The target is heavy metal-associated isoprenylated plant protein 16-like, from Lamiales: MKQKIVIKVSMNDEKSRSKALKISVCVSGVESAALTGGGKNQVEVVGEGIDAVELTRRLRKNVAYAELVSVGEGKKEAP

The starting binder is a nanobody (VHH): QVQLQESGGGLVQAGGSLRLSCAASGRISSALAVGWYRQAPGKERELVATIYRDGGIDYADSVRGRFTIARDNAKNTVYLQMNSLNPEDTAVYYCNADIYDYELGKWVPYWGQGTQVTVSS

Modelled complex:
Amino acid sequence: MKQKIVIKVSMNDEKSRSKALKISVCVSGVESAALTGGGKNQVEVVGEGIDAVELTRRLRKNVAYAELVSVGEGKKEAP
Amino acid sequence: QVQLQESGGGLVQAGGSLRLSCAASGRISSALAVGWYRQAPGKERELVATIYRDGGIDYADSVRGRFTIARDNAKNTVYLQMNSLNPEDTAVYYCNADIYDYELGKWVPYWGQGTQVTVSS
């Protein structure tokens, strides 16, 4: 079952945004990552078996304050 | 879009050195950052080193002092010099580049295929 997780991260510059992407792809189960949102302040990951709390913790530890926004079912393709 | 190709992997004895290369088909200087990752069987992918567009560099604690990342914009290549290798460094090493994808409207990591590094005792 694919998950889609969105985390808001207080990223203020290119370096913090890049760190967020590079950290996110290391978390077990993450298959893809992107920076989204109008201010490029959201990290969106898709994958299987992702621990959303752990992902948020790693971003908070290594990048900036982070807030889990949503955890939902992502789709490989349309159902 | 940008294609990445890793090279320089192989078999080396503990204490030895290798230099990995990540050659890009497009301008690597447009990437927000270029990173080296490694993944051993049964383990999480680990970020090893990052070089940012502005030239800043970060290393994982596990490799700090032993590995050096460098960028050669003229050759569109990023290097990872790996010294004092030990068996725990054995993994497939991947480079990626964070590039703006105009179709998606997002910054997205693009990956190479990986190069195997094996360190024997």

The site spans a target helix bearing E14, S18, L21, K22 and V25, and a strand bearing A33 to T36. The binder meets the helix with its three CDR loops and its framework, while CDR3 also runs along the strand. Residues are numbered sequentially along each chain, without an antibody scheme. All structures are modeled, so every binding effect is a prediction rather than a measurement.

Trial 1 tests D54Q, which is predicted to hurt binding. D54 in CDR2 only grazes target K15, and the variant cannot be placed reliably. Losing a negative charge near that lysine may matter, but the contacts do not establish a cause.

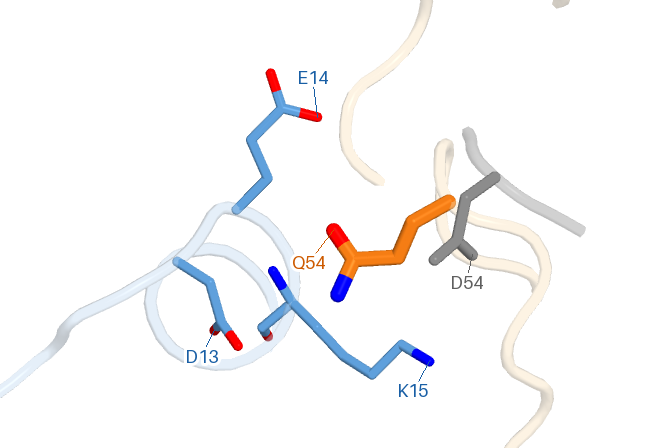
D54Q laid onto the earlier pose, with the old side chain gray, the new one orange, and target D13, E14 and K15 blue. The close-ups each come from a single predicted structure, whose polar contacts are dashed; only those that persist from model to model count as bonds in the text.

In trial 2, D98E yields a binder predicted to grip the target far more firmly. In CDR3, both acids hydrogen-bond to target S18, contact L21 and form a salt bridge with K22. Glutamate, one methylene longer, also rests against S18, suggesting a better reach to the helix. Although binder Y37 and N96 lose their hydrogen bonds to target K22, the replacement is carried forward.

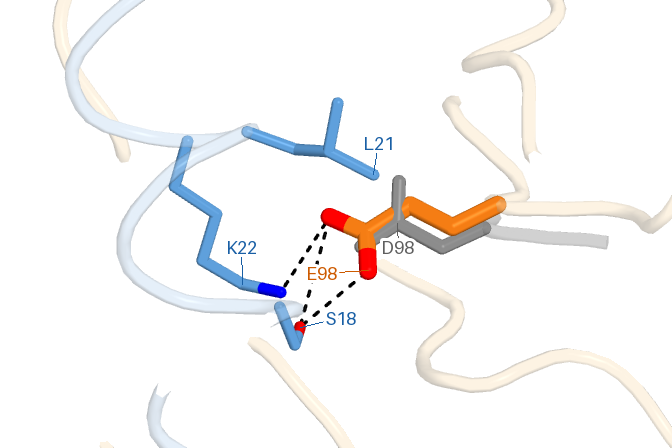
D98E with target S18, L21 and K22.

Computationally, the trial 3 binder, carrying W107F, compares very unfavorably with the best design so far. W107 in CDR3 pairs its backbone with that of target L35 and lies against L35 and K40. The smaller ring gives no dependable pose, leaving the loss unexplained.

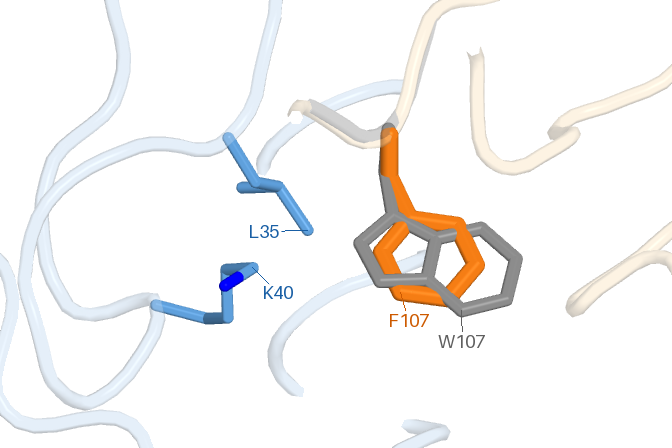
W107F with target L35 and K40.

Trial 4 tests Y52K, which is predicted to hurt binding greatly. Y52 in CDR2 rests against target K15 and S18, whereas the variant's placement is uncertain. Trading an aromatic ring for a positive charge plausibly suits this lysine-rich helix poorly.

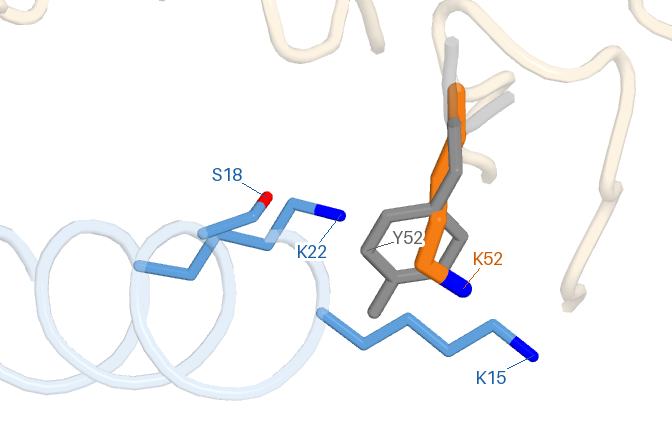
Y52K with target K15, S18 and K22.

In trial 5, G56H yields a binder expected to hold about as firmly as the best design so far. The CDR2 glycine makes no consistent contact, while histidine reaches target K15. Touching this flexible side chain apparently adds little, and G56 stays.

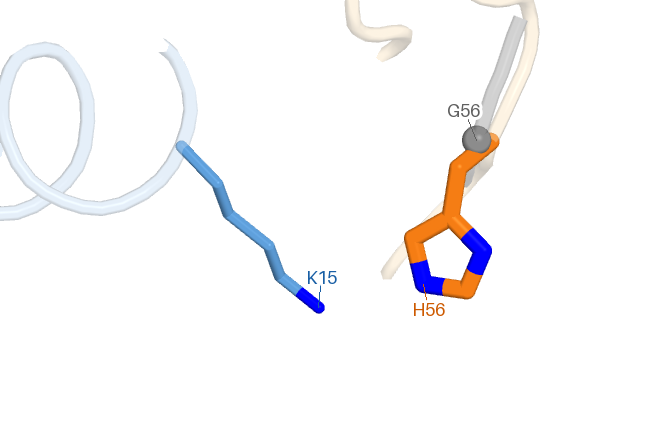
G56H with target K15.

Computationally, trial 6, T50V+W107N+P109M, compares very unfavorably. In CDR2, V50 still touches target K22 but lacks threonine's hydroxyl and its hydrogen bond. N107 keeps the tryptophan's contacts, and M109 trades target A33 for L21 while retaining V25. Binder L32 leaves target E14, while binder Q1 and Y100 reach target P79 and K40, respectively. The loss cannot be assigned to one replacement.

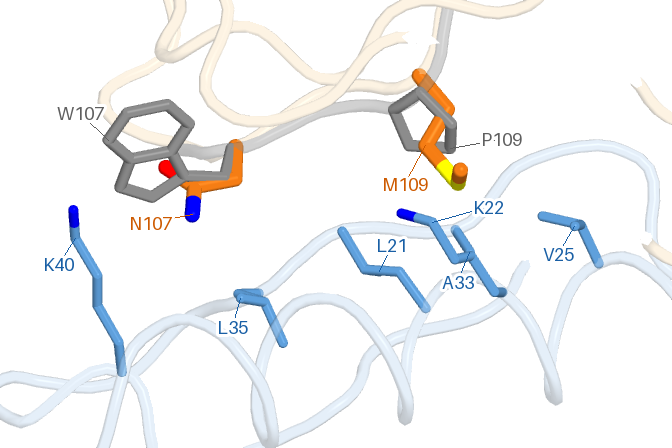
W107N and P109M with target L21, K22, V25, A33, L35 and K40.

Trial 7 tests P109V, which is predicted to help binding and is carried forward. P109 in CDR3 touches target V25 and A33. Valine keeps both, adds L21 and forms a backbone hydrogen bond with A33, while binder Y52 gains contact with target K22. Valine probably helps by fitting this nonpolar patch while supplying the backbone NH that proline lacks.

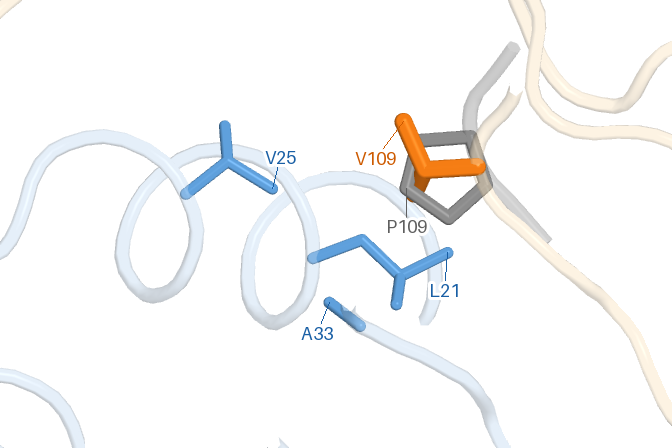
P109V with target L21, V25 and A33.

In trial 8, W107Y yields a binder predicted to grip about as firmly as the best design so far. Tyrosine preserves the backbone bond to target L35 and the packing against L35 and K40, so a smaller ring seems sufficient here. The replacement is not adopted.

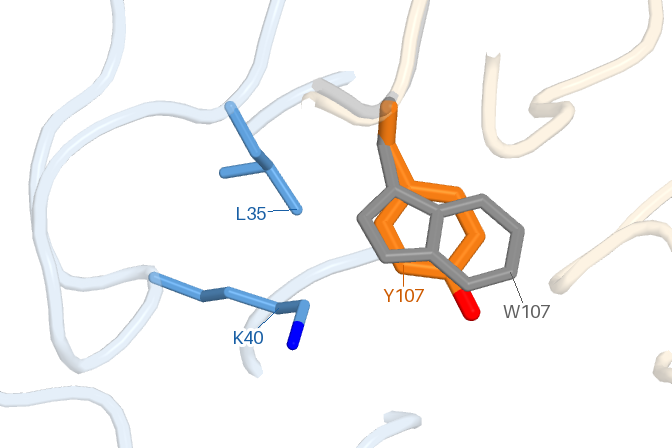
W107Y with target L35 and K40.

Computationally, the trial 9 binder, carrying A33D, compares very unfavorably. Binder A33 in CDR1 lightly brushes target S18 and K22, and the variant has no reliable placement. An acid might be hard to accommodate where binder E98 already engages those residues, though this is conjecture.

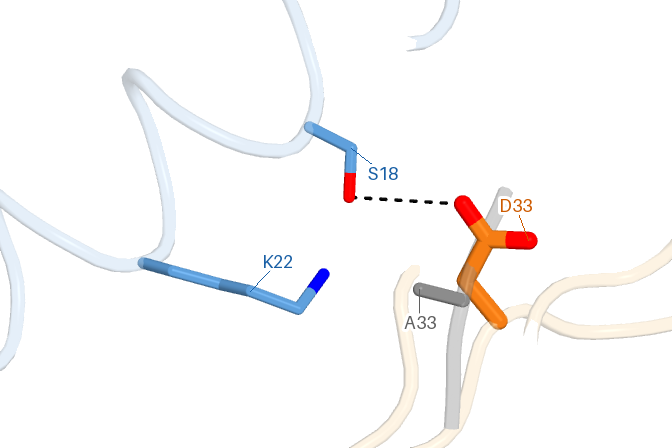
Binder A33D with target S18 and K22.

Trial 10 tests W107F again, and binding is predicted to stay about level, so W107 remains. Phenylalanine retains the backbone bond to target L35 and the contacts with L35 and K40. The only sequence difference from trial 3 is binder V109, whose added anchoring may make position 107 more tolerant.

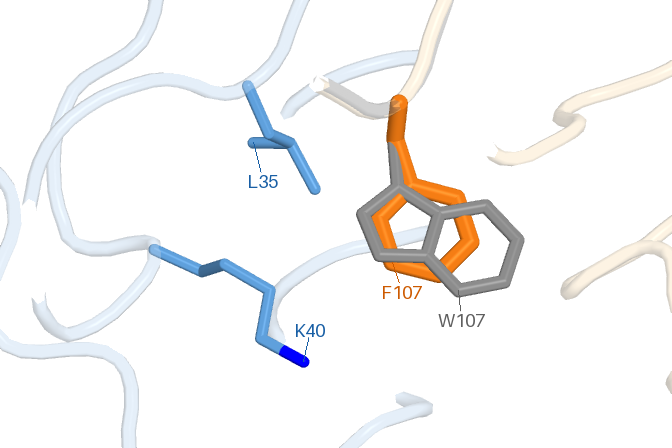
W107F with target L35 and K40.

In trial 11, L32A+E98D+V109F yields a binder predicted to grip far less firmly. A32 in CDR1 still touches target E14, but the shorter D98 loses the salt bridge to target K22. F109 keeps valine's contacts and extends to K22. Framework contacts shift, and binder Y52 leaves K22. A bulky ring beside a shortened acid may disturb that lysine, but the effects are not separated.

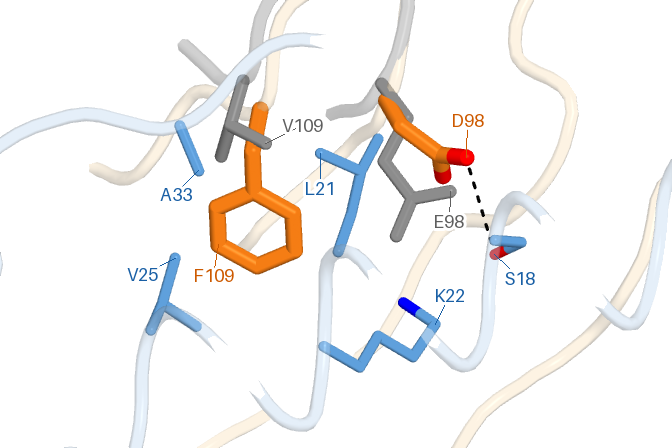
V109F and E98D with target S18, L21, K22, V25 and A33.

Computationally, trial 12, A33G+G105D+W107Y, compares favorably with the best design so far, and all three replacements are carried forward. In CDR3, D105 forms a salt bridge with target K40 where glycine had no lasting contact. Binder G33 and Y107 keep their predecessors' contacts. Binder T50 gains a hydrogen bond to target K22, and binder K106 a salt bridge to target E77. Binder Y52 leaves K22, and binder E44 loses its bond to the backbone of target S28. The new charge pairs may explain the gain, but no variant isolates D105.

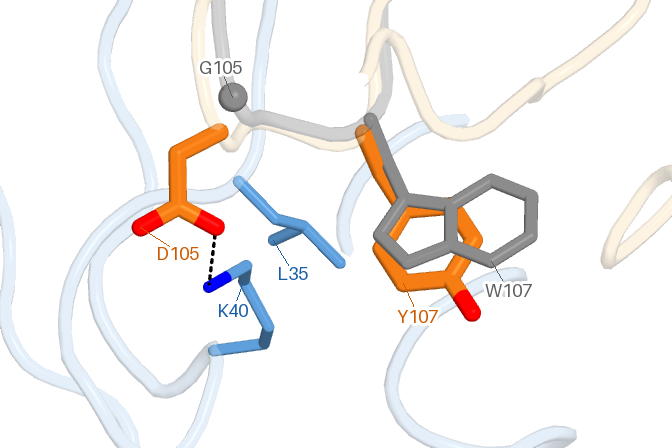
W107Y and G105D with target L35 and K40.

Trial 13 tests G35E, which is predicted to hurt binding greatly. G35 in CDR1 just skims target K22, whereas glutamate lies against it and hydrogen-bonds to S18. However, binder E98 loses its salt bridge to K22, and binder E44 loses its links to target S28 and R58. The added acid appears to displace more useful interactions.

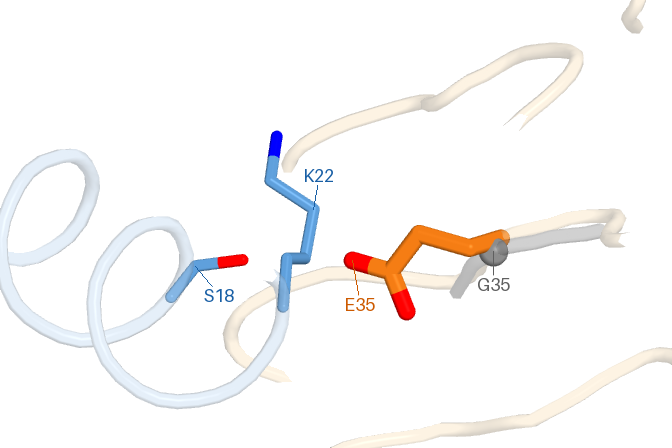
G35E with target S18 and K22.

In trial 14, V109P yields a binder expected to hold far less firmly. Proline still touches target L21 and A33 but gives up V25 and the backbone bond to A33. Binder T50 also loses its hydrogen bond to target K22, and new contacts elsewhere do not compensate. This reversal supports the interpretation of trial 7.

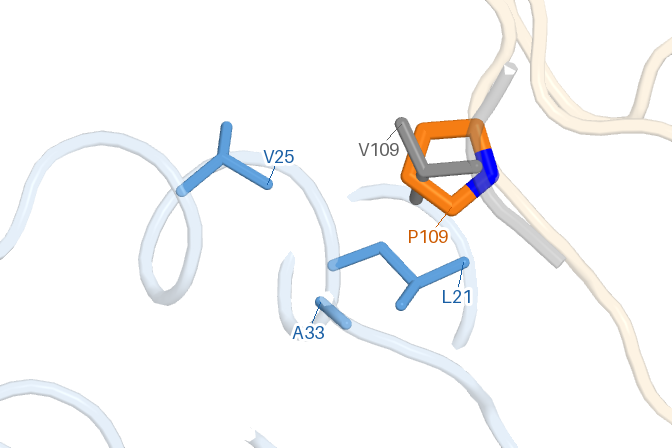
V109P with target L21, V25 and A33.

Computationally, the trial 15 binder, carrying K106R, binds comparably to the best design so far. K106 in CDR3 touches target A34 and T36 and pairs with target E44 and E77. Arginine keeps only T36 and E44, suggesting that the other contacts are dispensable. K106 stays.

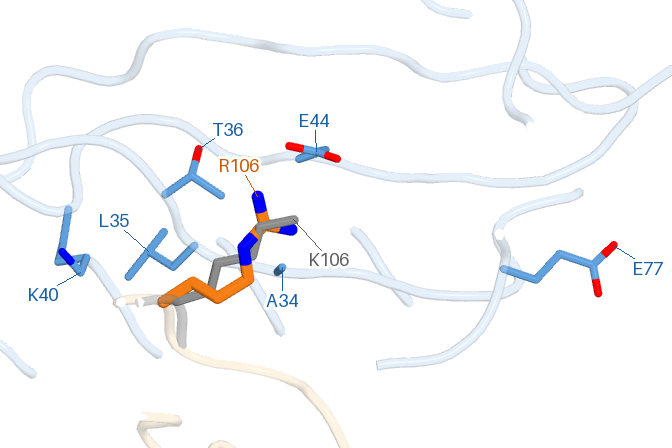
K106R with target A34, L35, T36, K40, E44 and E77.

Trial 16 tests R53S, which is predicted to be roughly neutral and is not adopted. In CDR2, arginine's packing and salt bridge with target E14 give way to a serine hydrogen bond. Binder Y52 gains contact with target K19 and K22, which may offset the lost charge pair.

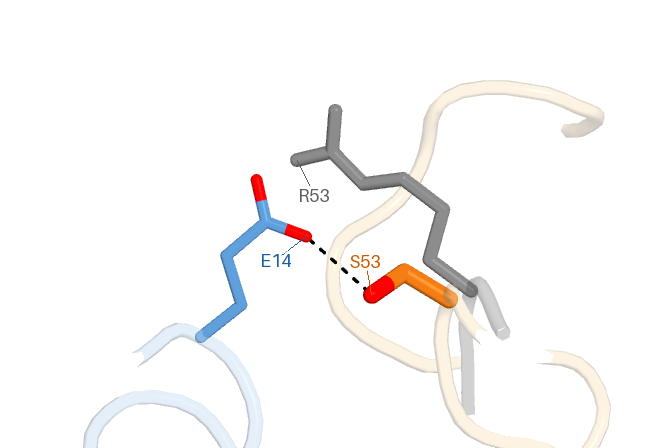
R53S with target E14.

In trial 17, G33S+R53P+E98K yields a binder predicted to grip far less firmly, in a different pose. Neither S33 nor P53 holds a consistent contact, so the salt bridge to target E14 disappears. K98 leaves target S18, L21 and K22 for V25 and C26. Repulsion from K22 is a plausible cause, although the charge reversal is not tested alone.

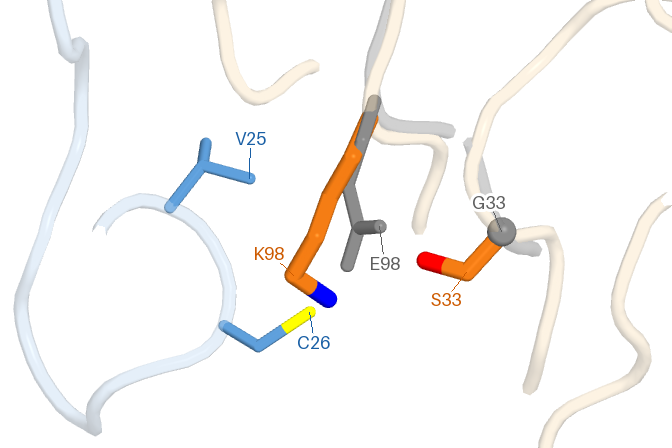
E98K and G33S with target V25 and C26, the old binder laid onto the new pose.

Computationally, the trial 18 binder, carrying V34D, binds comparably to the best design so far. Both side chains at this CDR1 position sit at the edge of contact with target K22, probably too far away for the charge to matter. V34 stays.

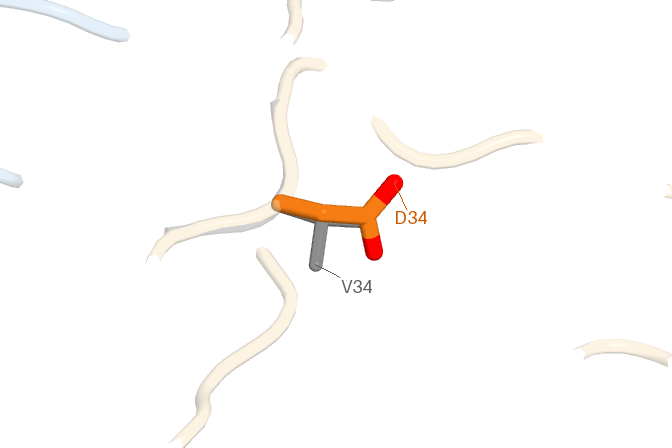
V34D, with no target residue close enough to be drawn.

The best design overall comes from trial 12, carries A33G+D98E+G105D+W107Y+P109V, and is predicted to bind far better than the start: QVQLQESGGGLVQAGGSLRLSCAASGRISSALGVGWYRQAPGKERELVATIYRDGGIDYADSVRGRFTIARDNAKNTVYLQMNSLNPEDTAVYYCNAEIYDYELDKYVVYWGQGTQVTVSS

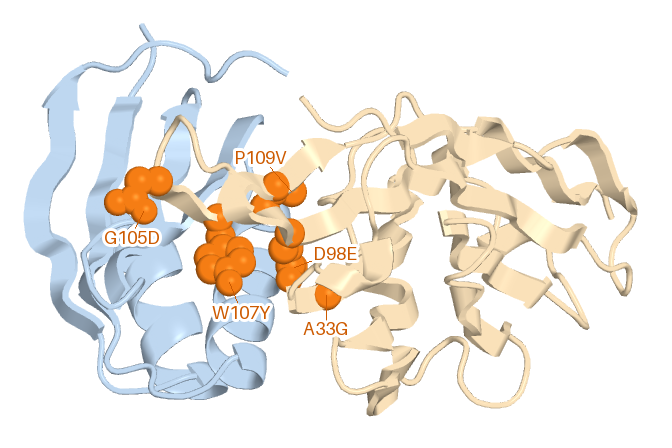
The final complex, with the target pale blue, the binder pale orange, and side chains that differ from the start as orange spheres.

The predictions favor a binder whose CDR3 engages both helix and strand. The clearest preferences are glutamate at 98, reaching target S18 and K22, and valine at 109, covering target L21, V25 and A33 with its backbone free to pair with the strand. With V109 present, position 107 accepts tryptophan, tyrosine or phenylalanine against target L35. Lysine or arginine at 106 complements target E44, and an acid at 105 may help by pairing with target K40.

Outside CDR3, the models favor keeping aromatic Y52 against the helix. The confidently modeled final interface also places the hydroxyl of binder T50 at target K22, framework Y37 and W111 on target V25, and binder E44 opposite target R58, though none is tested alone. The predictions argue against proline at 109, lysine at 52, acids at binder positions 33 and 35, and probably a positive charge at 98. Around target K22, they favor one well-placed acid over additional negative charge.